A phenylalanine with a second one right beside it, on a short helix near the end of the chain, is the most striking feature of this site on a DUF4224 domain-containing protein from Alcaligenaceae. The site also takes in a helix bearing both charged and nonpolar side chains, and a loop with two consecutive prolines.

The target sequence: MPETSILLKRPELEELTGTKQPLRMAAWLERRHWVYEPPERRGEIPKVSRQHFEDRMSGKSTTPRRSGPRVDFFLTS

The binder is a nanobody (VHH), which starts as: EVQLVESGGGLVQTGDSLRLSCAASGSNLRYAIMAWFRQAPGKQRELVARVDLLGTADYADFAKVRFTISRDTAKQTVYLQMSSLRPEDTAVYYCAVRRTTRVYWGQGTQVTVSS

A model of the two together, with the target as the first chain:
Amino acid sequence: MPETSILLKRPELEELTGTKQPLRMAAWLERRHWVYEPPERRGEIPKVSRQHFEDRMSGKSTTPRRSGPRVDFFLTS
Amino acid sequence: EVQLVESGGGLVQTGDSLRLSCAASGSNLRYAIMAWFRQAPGKQRELVARVDLLGTADYADFAKVRFTISRDTAKQTVYLQMSSLRPEDTAVYYCAVRRTTRVYWGQGTQVTVSS
Repeated sequence: MPETSILLKRPELEELTGTKQPLRMAAWLERRHWVYEPPERRGEIPKVSRQHFEDRMSGKSTTPRRSGPRVDFFLTS
Repeated sequence: EVQLVESGGGLVQTGDSLRLSCAASGSNLRYAIMAWFRQAPGKQRELVARVDLLGTADYADFAKVRFTISRDTAKQTVYLQMSSLRPEDTAVYYCAVRRTTRVYWGQGTQVTVSS
């Protein structure tokens, strides 16, 4: 039985984002520039790696790198 | 993968209105941010408007009064309603979609506003 999942579990994501609704979880993550995979099916939560979560909560910068036009124009605050 | 196809561009006169459409295919965009950018010759590509996962829109200063972005999740389409067009709005308009860490671009549609 694994003691630590590679992805955040639903209760952890609910605590992090303050909501139980997957769309609102994703919006919370997007606004704060988190790396995640959106749900593919109804009822699924966004996928956030535990490593990414730990990096963000430790104060390390984890902004994803991208080629091409700057994507930060898609986000506010 | 996501493919984006813009339509609705063309030649119009000063004061006209024009509605741009961007149809997306390939992936579910319910969780995507959608945006319009534009690029005039010799200038940098600039944001016109964006709309987030919850439908909240944000606009560049030049677009706040005259342009409206909206999305239709069922059709996976983003729109840009442009009113009171001016010659300085002449540009190639690009649809953009951000899904997670990936950004996808359309090929662009030309808008030309004559005097």

Residues are numbered sequentially along each chain, not by an antibody scheme. Every structure and binding outcome here is computed, and none has been measured. Each design is made from the running best and compared with it. The first running best is the starting nanobody, which has no reliably modelled position on the target.

## Position 33 in CDR1

What does I33V do to the starting nanobody?

It leaves predicted binding about the same, so the running best stays. The binder's V33, a little smaller than isoleucine, lies against the target's E30, F73 and F74. With no dependable starting pose, there are no old contacts to compare.

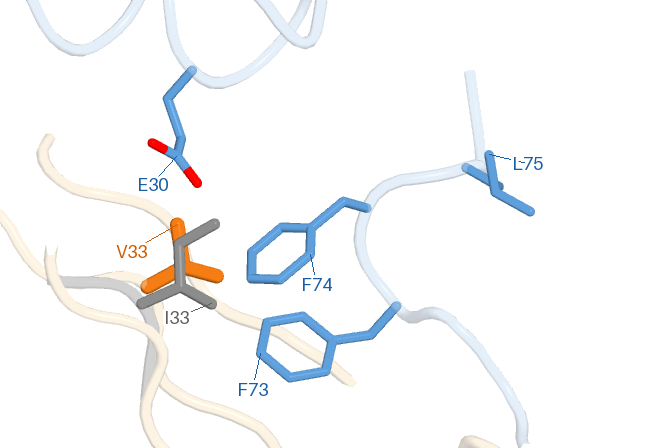
I33V near the target's E30, F73 and F74, with the old side chain gray, the new one orange and target residues blue. Only one of the repeated predictions is pictured each time, with dashes for its possible hydrogen bonds; the text goes by what most predictions agree on, which may be fewer bonds.

## Position 53 in CDR2

How does L53V fare?

This design is a poorer predicted binder and is set aside. Valine is shorter than leucine and branches closer to the backbone, but neither version settles convincingly on the target, so contacts cannot explain the difference.

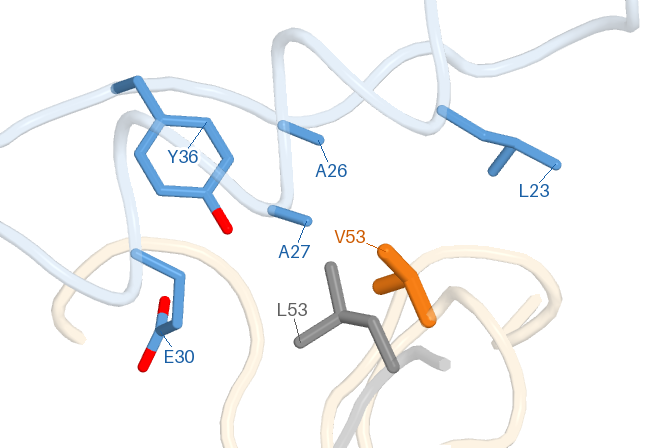
L53V with the target's L23, A26, A27 and E30.

## An aromatic ring at 33

What happens with I33F?

It is expected to hurt, and is dropped. The ring adds bulk to CDR1 and may be harder to accommodate, though the binder's placement is uncertain both before and after.

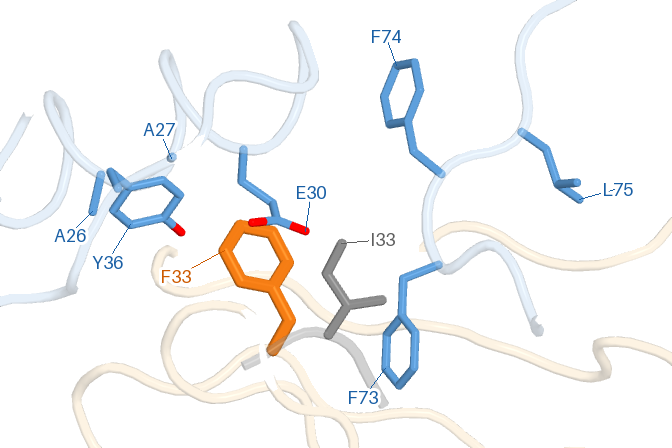
I33F with the target's E30, F73 and F74.

## Position 100 in CDR3

What is the effect of T100G?

It is expected to enhance affinity, and this design becomes the running best. A credible pose now appears, in which the binder's G100 just grazes the target's Y36 and P38. Glycine offers almost no surface, so the gain probably comes from making room or from letting CDR3 bend in ways threonine resists.

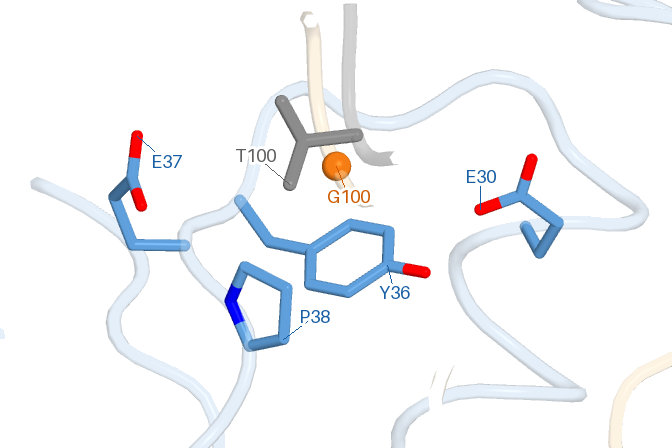
T100G beside the target's Y36, E37 and P38.

## Position 31 in CDR1

With G100 in place, what does Y31L do?

It is expected to reduce affinity sharply, and tyrosine stays. The binder's Y31 rests on the target's P22, L23, A26, P38 and P39, spanning helix and loop; with leucine, no reliable pose remains. Aromatic rings stack well against prolines, and a shorter, branched side chain probably cannot cover this patch.

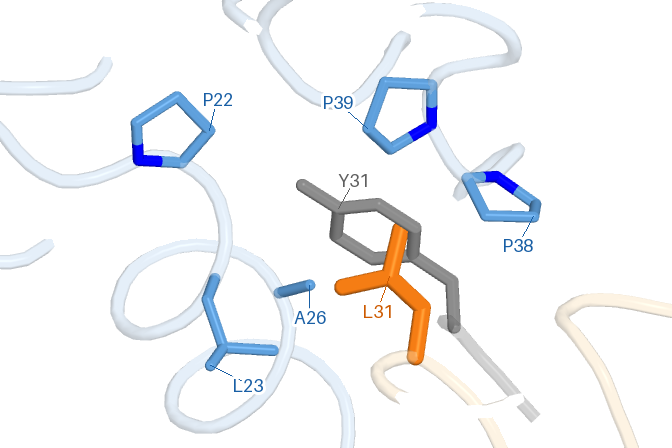
Y31L with the target's P22, L23, A26, P38 and P39.

## Position 58 in CDR2

How does D58N compare with the running best?

Predicted binding hardly moves, and the mutation is not kept. Neither the acid nor its neutral amide holds a lasting contact with the target. Elsewhere, the binder's A35 and F37 come away from the target's F73, and the binder's R50 loses its hydrogen bond to that residue's backbone, all at no evident cost.

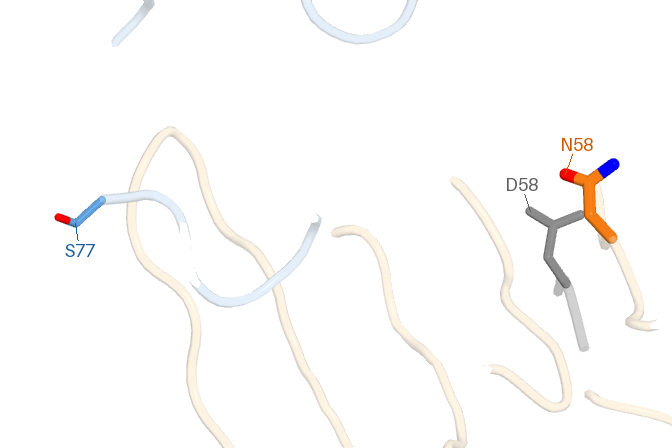
D58N near the target's S77.

## Position 50 in CDR2

What comes of R50K?

No real change in affinity is predicted, so arginine remains. The binder's R50 leans on the target's F73 and hydrogen-bonds to the backbone of F73 and T76, whereas K50 bonds to the backbone of F74. Either long, positive side chain seems able to find a partner here.

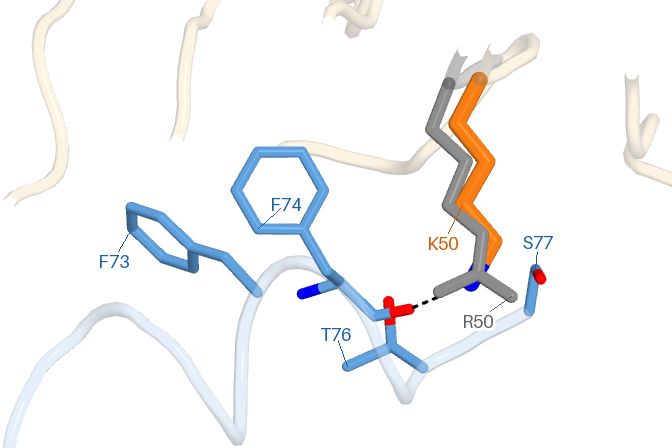
R50K with the target's F73, F74 and T76.

## Positions 98 and 102

How does R98G+R102Y turn out?

This design is a far poorer predicted binder and is discarded. In CDR3, the binder's R98 forms a salt bridge with the target's E30 and lies against F74, while its R102 pairs with the target's E37. Without these arginines the pose becomes unreliable. Lost charge pairing is a likely cause, but the harm cannot be assigned to either mutation alone.

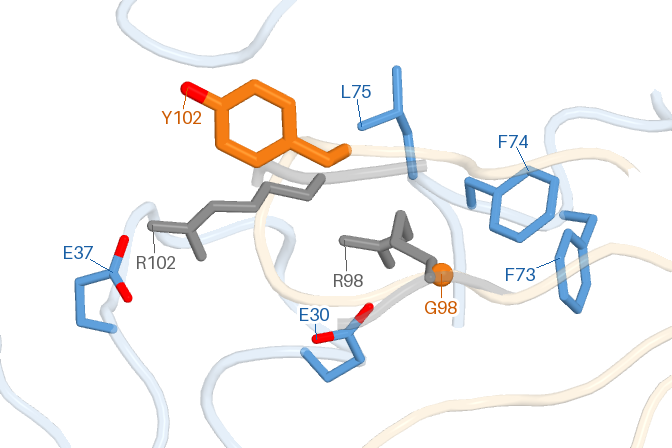
R98G+R102Y, laid onto the earlier design's pose, with the target's E30, E37 and F74.

## An aromatic ring at 100

What does G100Y do?

It is expected to hurt badly, so glycine is retained. The binder's G100 skims the target's Y36 and P38, while the tyrosine version has no trustworthy placement. This fits the idea that CDR3 needs little bulk, or an unusually flexible backbone, at this spot.

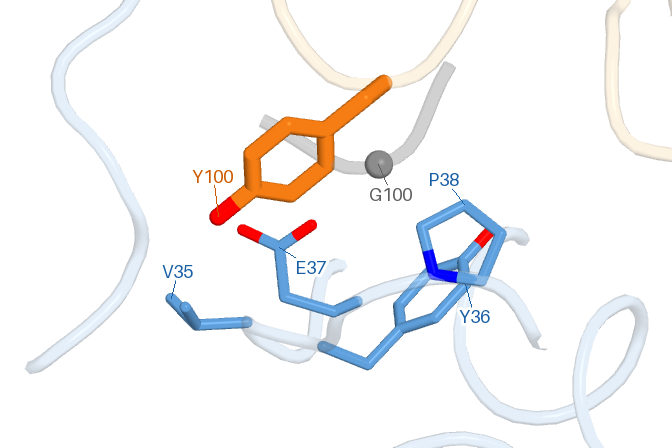
G100Y beside the target's Y36, E37 and P38.

## Positions 33 and 99

What results from I33V+R99H?

The pair is expected to help, and both mutations join the running best. The binder's residue 33 stays on the target's E30 but trades F73 for F74. In CDR3, H99 keeps the arginine's contact with the target's P38, while giving up a hydrogen bond to the P39 backbone and a salt bridge with E40. Meanwhile the binder's D52 gains a salt bridge with the target's R31, and its R50 lets go of F73.

I33V alone made little difference earlier, but that was before G100 was present, so neither mutation can take the credit.

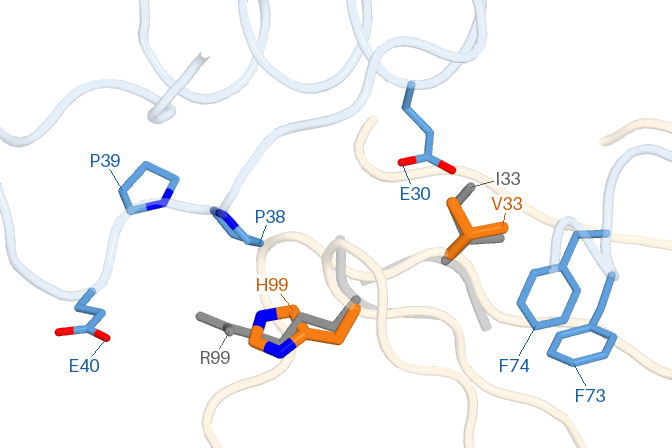
I33V+R99H with the target's E30, P38, P39, E40, F73 and F74.

## Positions 97 and 100

How does V97A+G100D fare?

A large drop in affinity is predicted, and the pair is rejected. In CDR3, V97 only brushes the target's F74, and G100 its Y36 and P38; after the change there is no dependable pose. Aspartate may crowd the target's loop or be repelled by its E37, though the smaller side chain at 97 could also contribute.

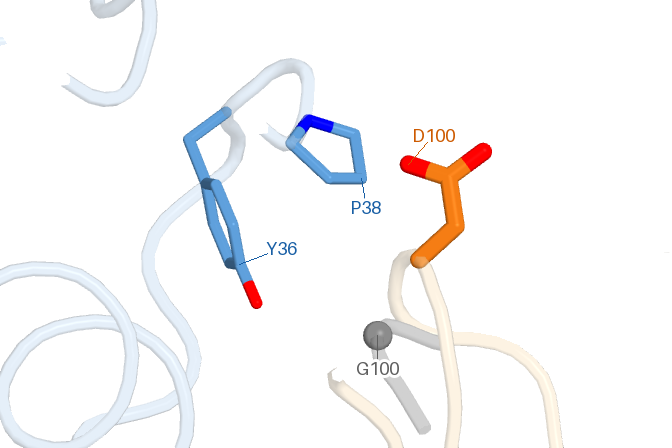
G100D with the target's Y36 and P38.

## An amide at 53

What is the outcome of L53N?

It yields a better predicted binder, which takes over as the running best. The binder's L53 sits against the target's L23, A26, A27 and E30, whereas N53 makes a hydrogen bond to the backbone of L23. The binder's V103 also leaves the target's F73. A well-placed polar bond seems to outweigh the lost packing; valine, tried earlier here, has no side-chain group to make one.

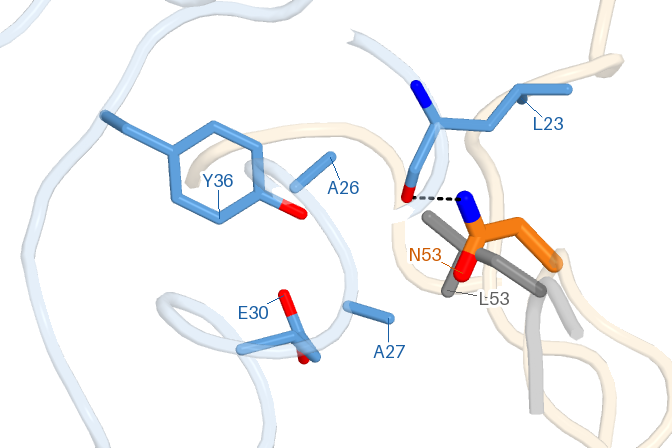
L53N with the target's L23, A26, A27 and E30.

## Position 33 again

In this background, what does V33F do?

It is expected to reduce affinity, so valine stays. The binder's F33 keeps valine's contacts with the target's E30 and F74 and reaches A27 and R31 too, while the binder's R98 now also packs against E30. The added contacts do not account for the decline. Since phenylalanine has also fared worse than isoleucine, the space may simply suit a smaller side chain.

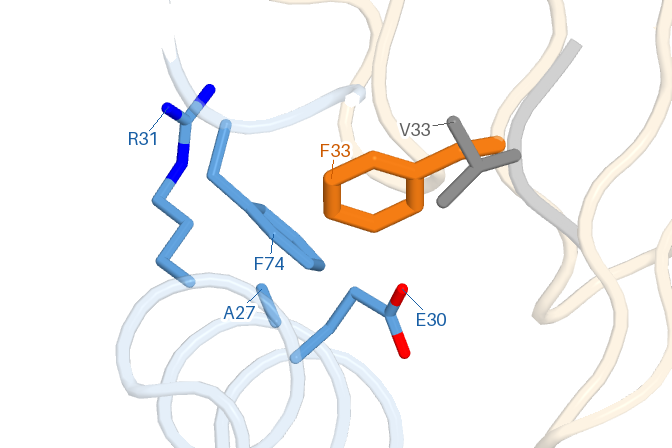
V33F with the target's A27, E30, R31 and F74.

## Positions 100 and 101

What happens with G100E+T101R?

The design is a much poorer predicted binder and is not carried forward. The old CDR3 residues lightly touch the target's loop, G100 at Y36 and P38, and T101 at V35 and Y36. Now E100 presses on P38 and R101 forms a salt bridge with E37, but the binder's H99 and R102 lose those same partners. The new side chains appear to displace existing contacts.

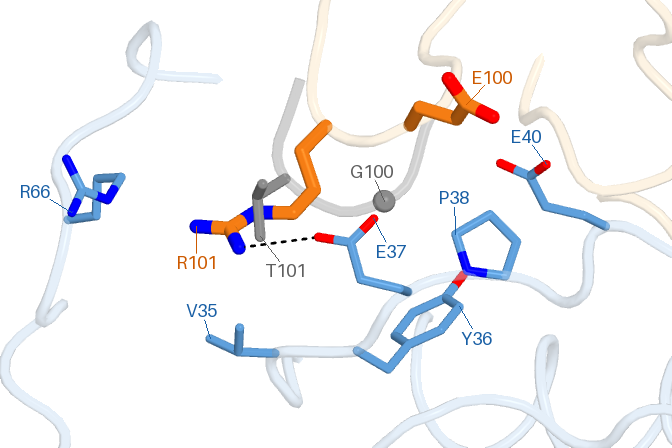
G100E+T101R with the target's V35, Y36, E37 and P38.

## Position 54 in CDR2

What does L54Y bring?

It is expected to hurt a great deal, and leucine remains. The binder's L54 nestles against the target's L23, R24 and A27. Tyrosine keeps L23 and R24 and adds a hydrogen bond to R24, but loses A27, and the binder's R30 ends up near the target's like-charged R42. A poorer fit on the helix, along with that repulsion, may outweigh the new bond.

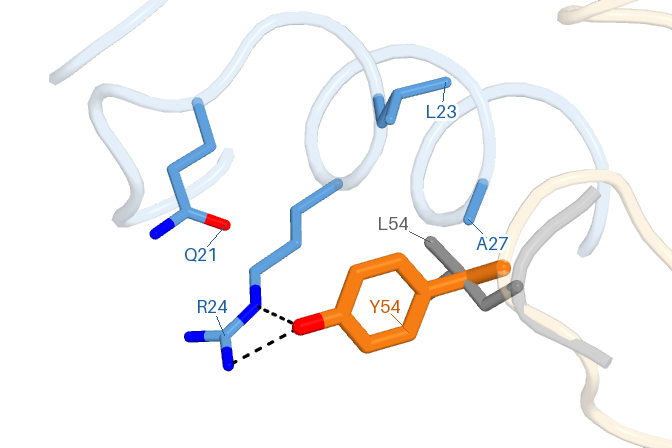
L54Y with the target's L23, R24 and A27.

## Nonpolar side chains at 97 and 100

How does V97F+G100L compare?

Predicted affinity falls steeply, so neither mutation is kept. The binder's V97 and G100 make only glancing contact, with the target's F74 and its Y36 and P38 respectively, and the bulkier pair leaves no credible pose. Either could be responsible, but a light contact does not necessarily mean there is room to fill.

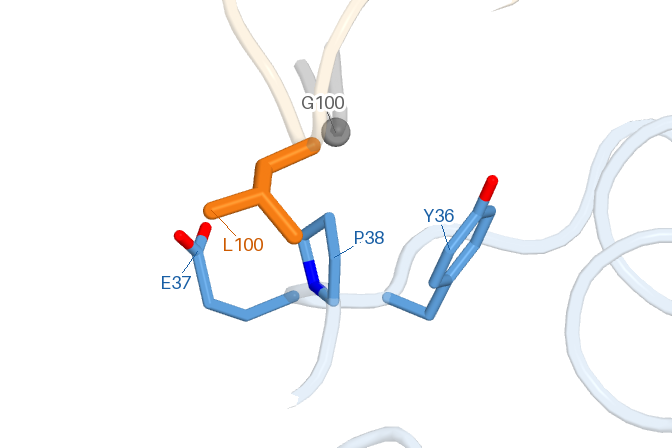
G100L, laid onto the earlier design's pose, with the target's Y36, E37 and P38.

## Small side chains at 100 and 101

What is the effect of G100A+T101S?

It is expected to hurt, and the running best is unchanged. The binder's A100 packs against the target's P38, which glycine only skims, and S101 keeps threonine's slight touch on Y36 but not on V35. Again the binder's H99 loses P38 and its R102 loses E37. Even a methyl group at 100 may disturb CDR3, though the serine's part is not separated out.

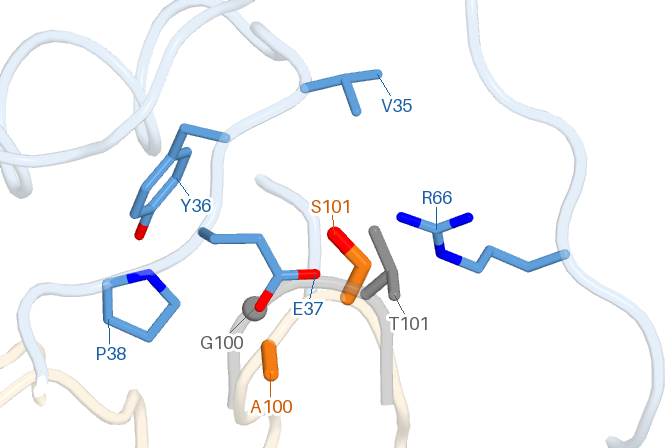
G100A+T101S with the target's V35, Y36, E37 and P38.

## Glycine at 54

What does L54G do?

It is expected to reduce affinity greatly and is not adopted. Where the binder's L54 covers the target's L23, R24 and A27, glycine only grazes A27. The nanobody shifts, bringing its N53 onto the target's A27 and its V103 and W105 onto F74. Taken with the tyrosine result, this suggests that leucine's size and shape help seat CDR2 on the helix.

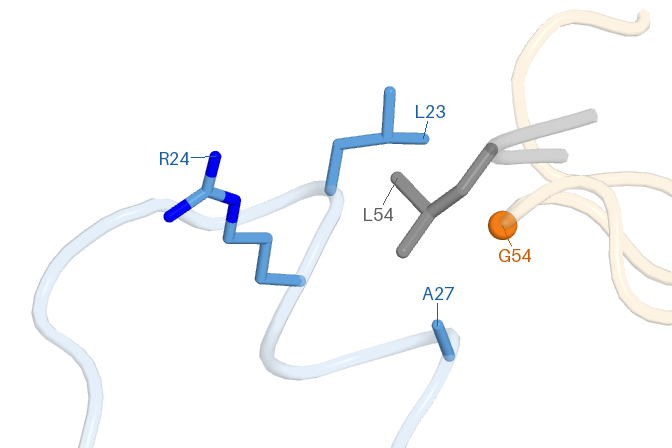
L54G with the target's L23, R24 and A27.

## What the predictions favor

The best design overall carries I33V+L53N+R99H+T100G. It is a far better predicted binder than the start, although its modelled interface is only moderately certain.

Its sequence: EVQLVESGGGLVQTGDSLRLSCAASGSNLRYAVMAWFRQAPGKQRELVARVDNLGTADYADFAKVRFTISRDTAKQTVYLQMSSLRPEDTAVYYCAVRHGTRVYWGQGTQVTVSS

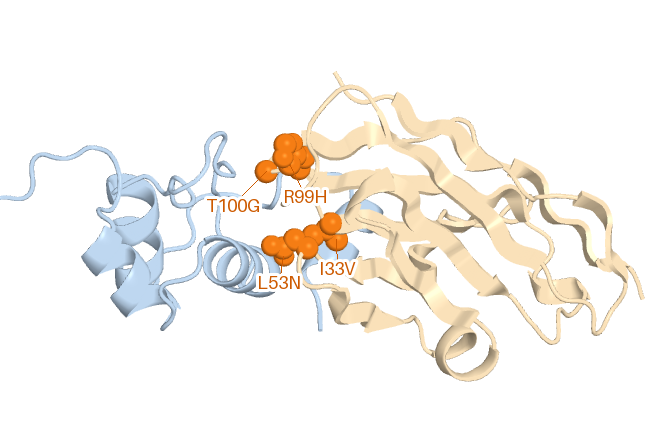
The whole final complex, with the target pale blue, the binder pale orange and the side chains that differ from the start as orange spheres.

Along the target's P22 to A27 stretch, the predictions favor an aromatic ring at binder position 31 that also reaches P38 and P39, a leucine at 54, and an asparagine at 53 that bonds to the L23 backbone. The target's E30 and E37 pair with arginines at 98 and 102, which were tested only together. In the final model the target's R31 pairs with the binder's D58 but also lies near its like-charged R50; earlier conservative swaps at those two positions made little difference.

The target's F74 is surrounded by the binder's V33, A35, R98 and framework F37, while framework L47 covers the target's F73. Position 33 appears to suit a compact aliphatic side chain. Beside the target's Y36 and P38, the predictions favor glycine at 100, with H99 resting on the proline.

The changes to avoid, by these predictions, are phenylalanine at 33, leucine at 31, valine at 53, tyrosine or glycine at 54, removal of both the 98 and 102 arginines, and any of the side chains tried at 100, even when they add a contact.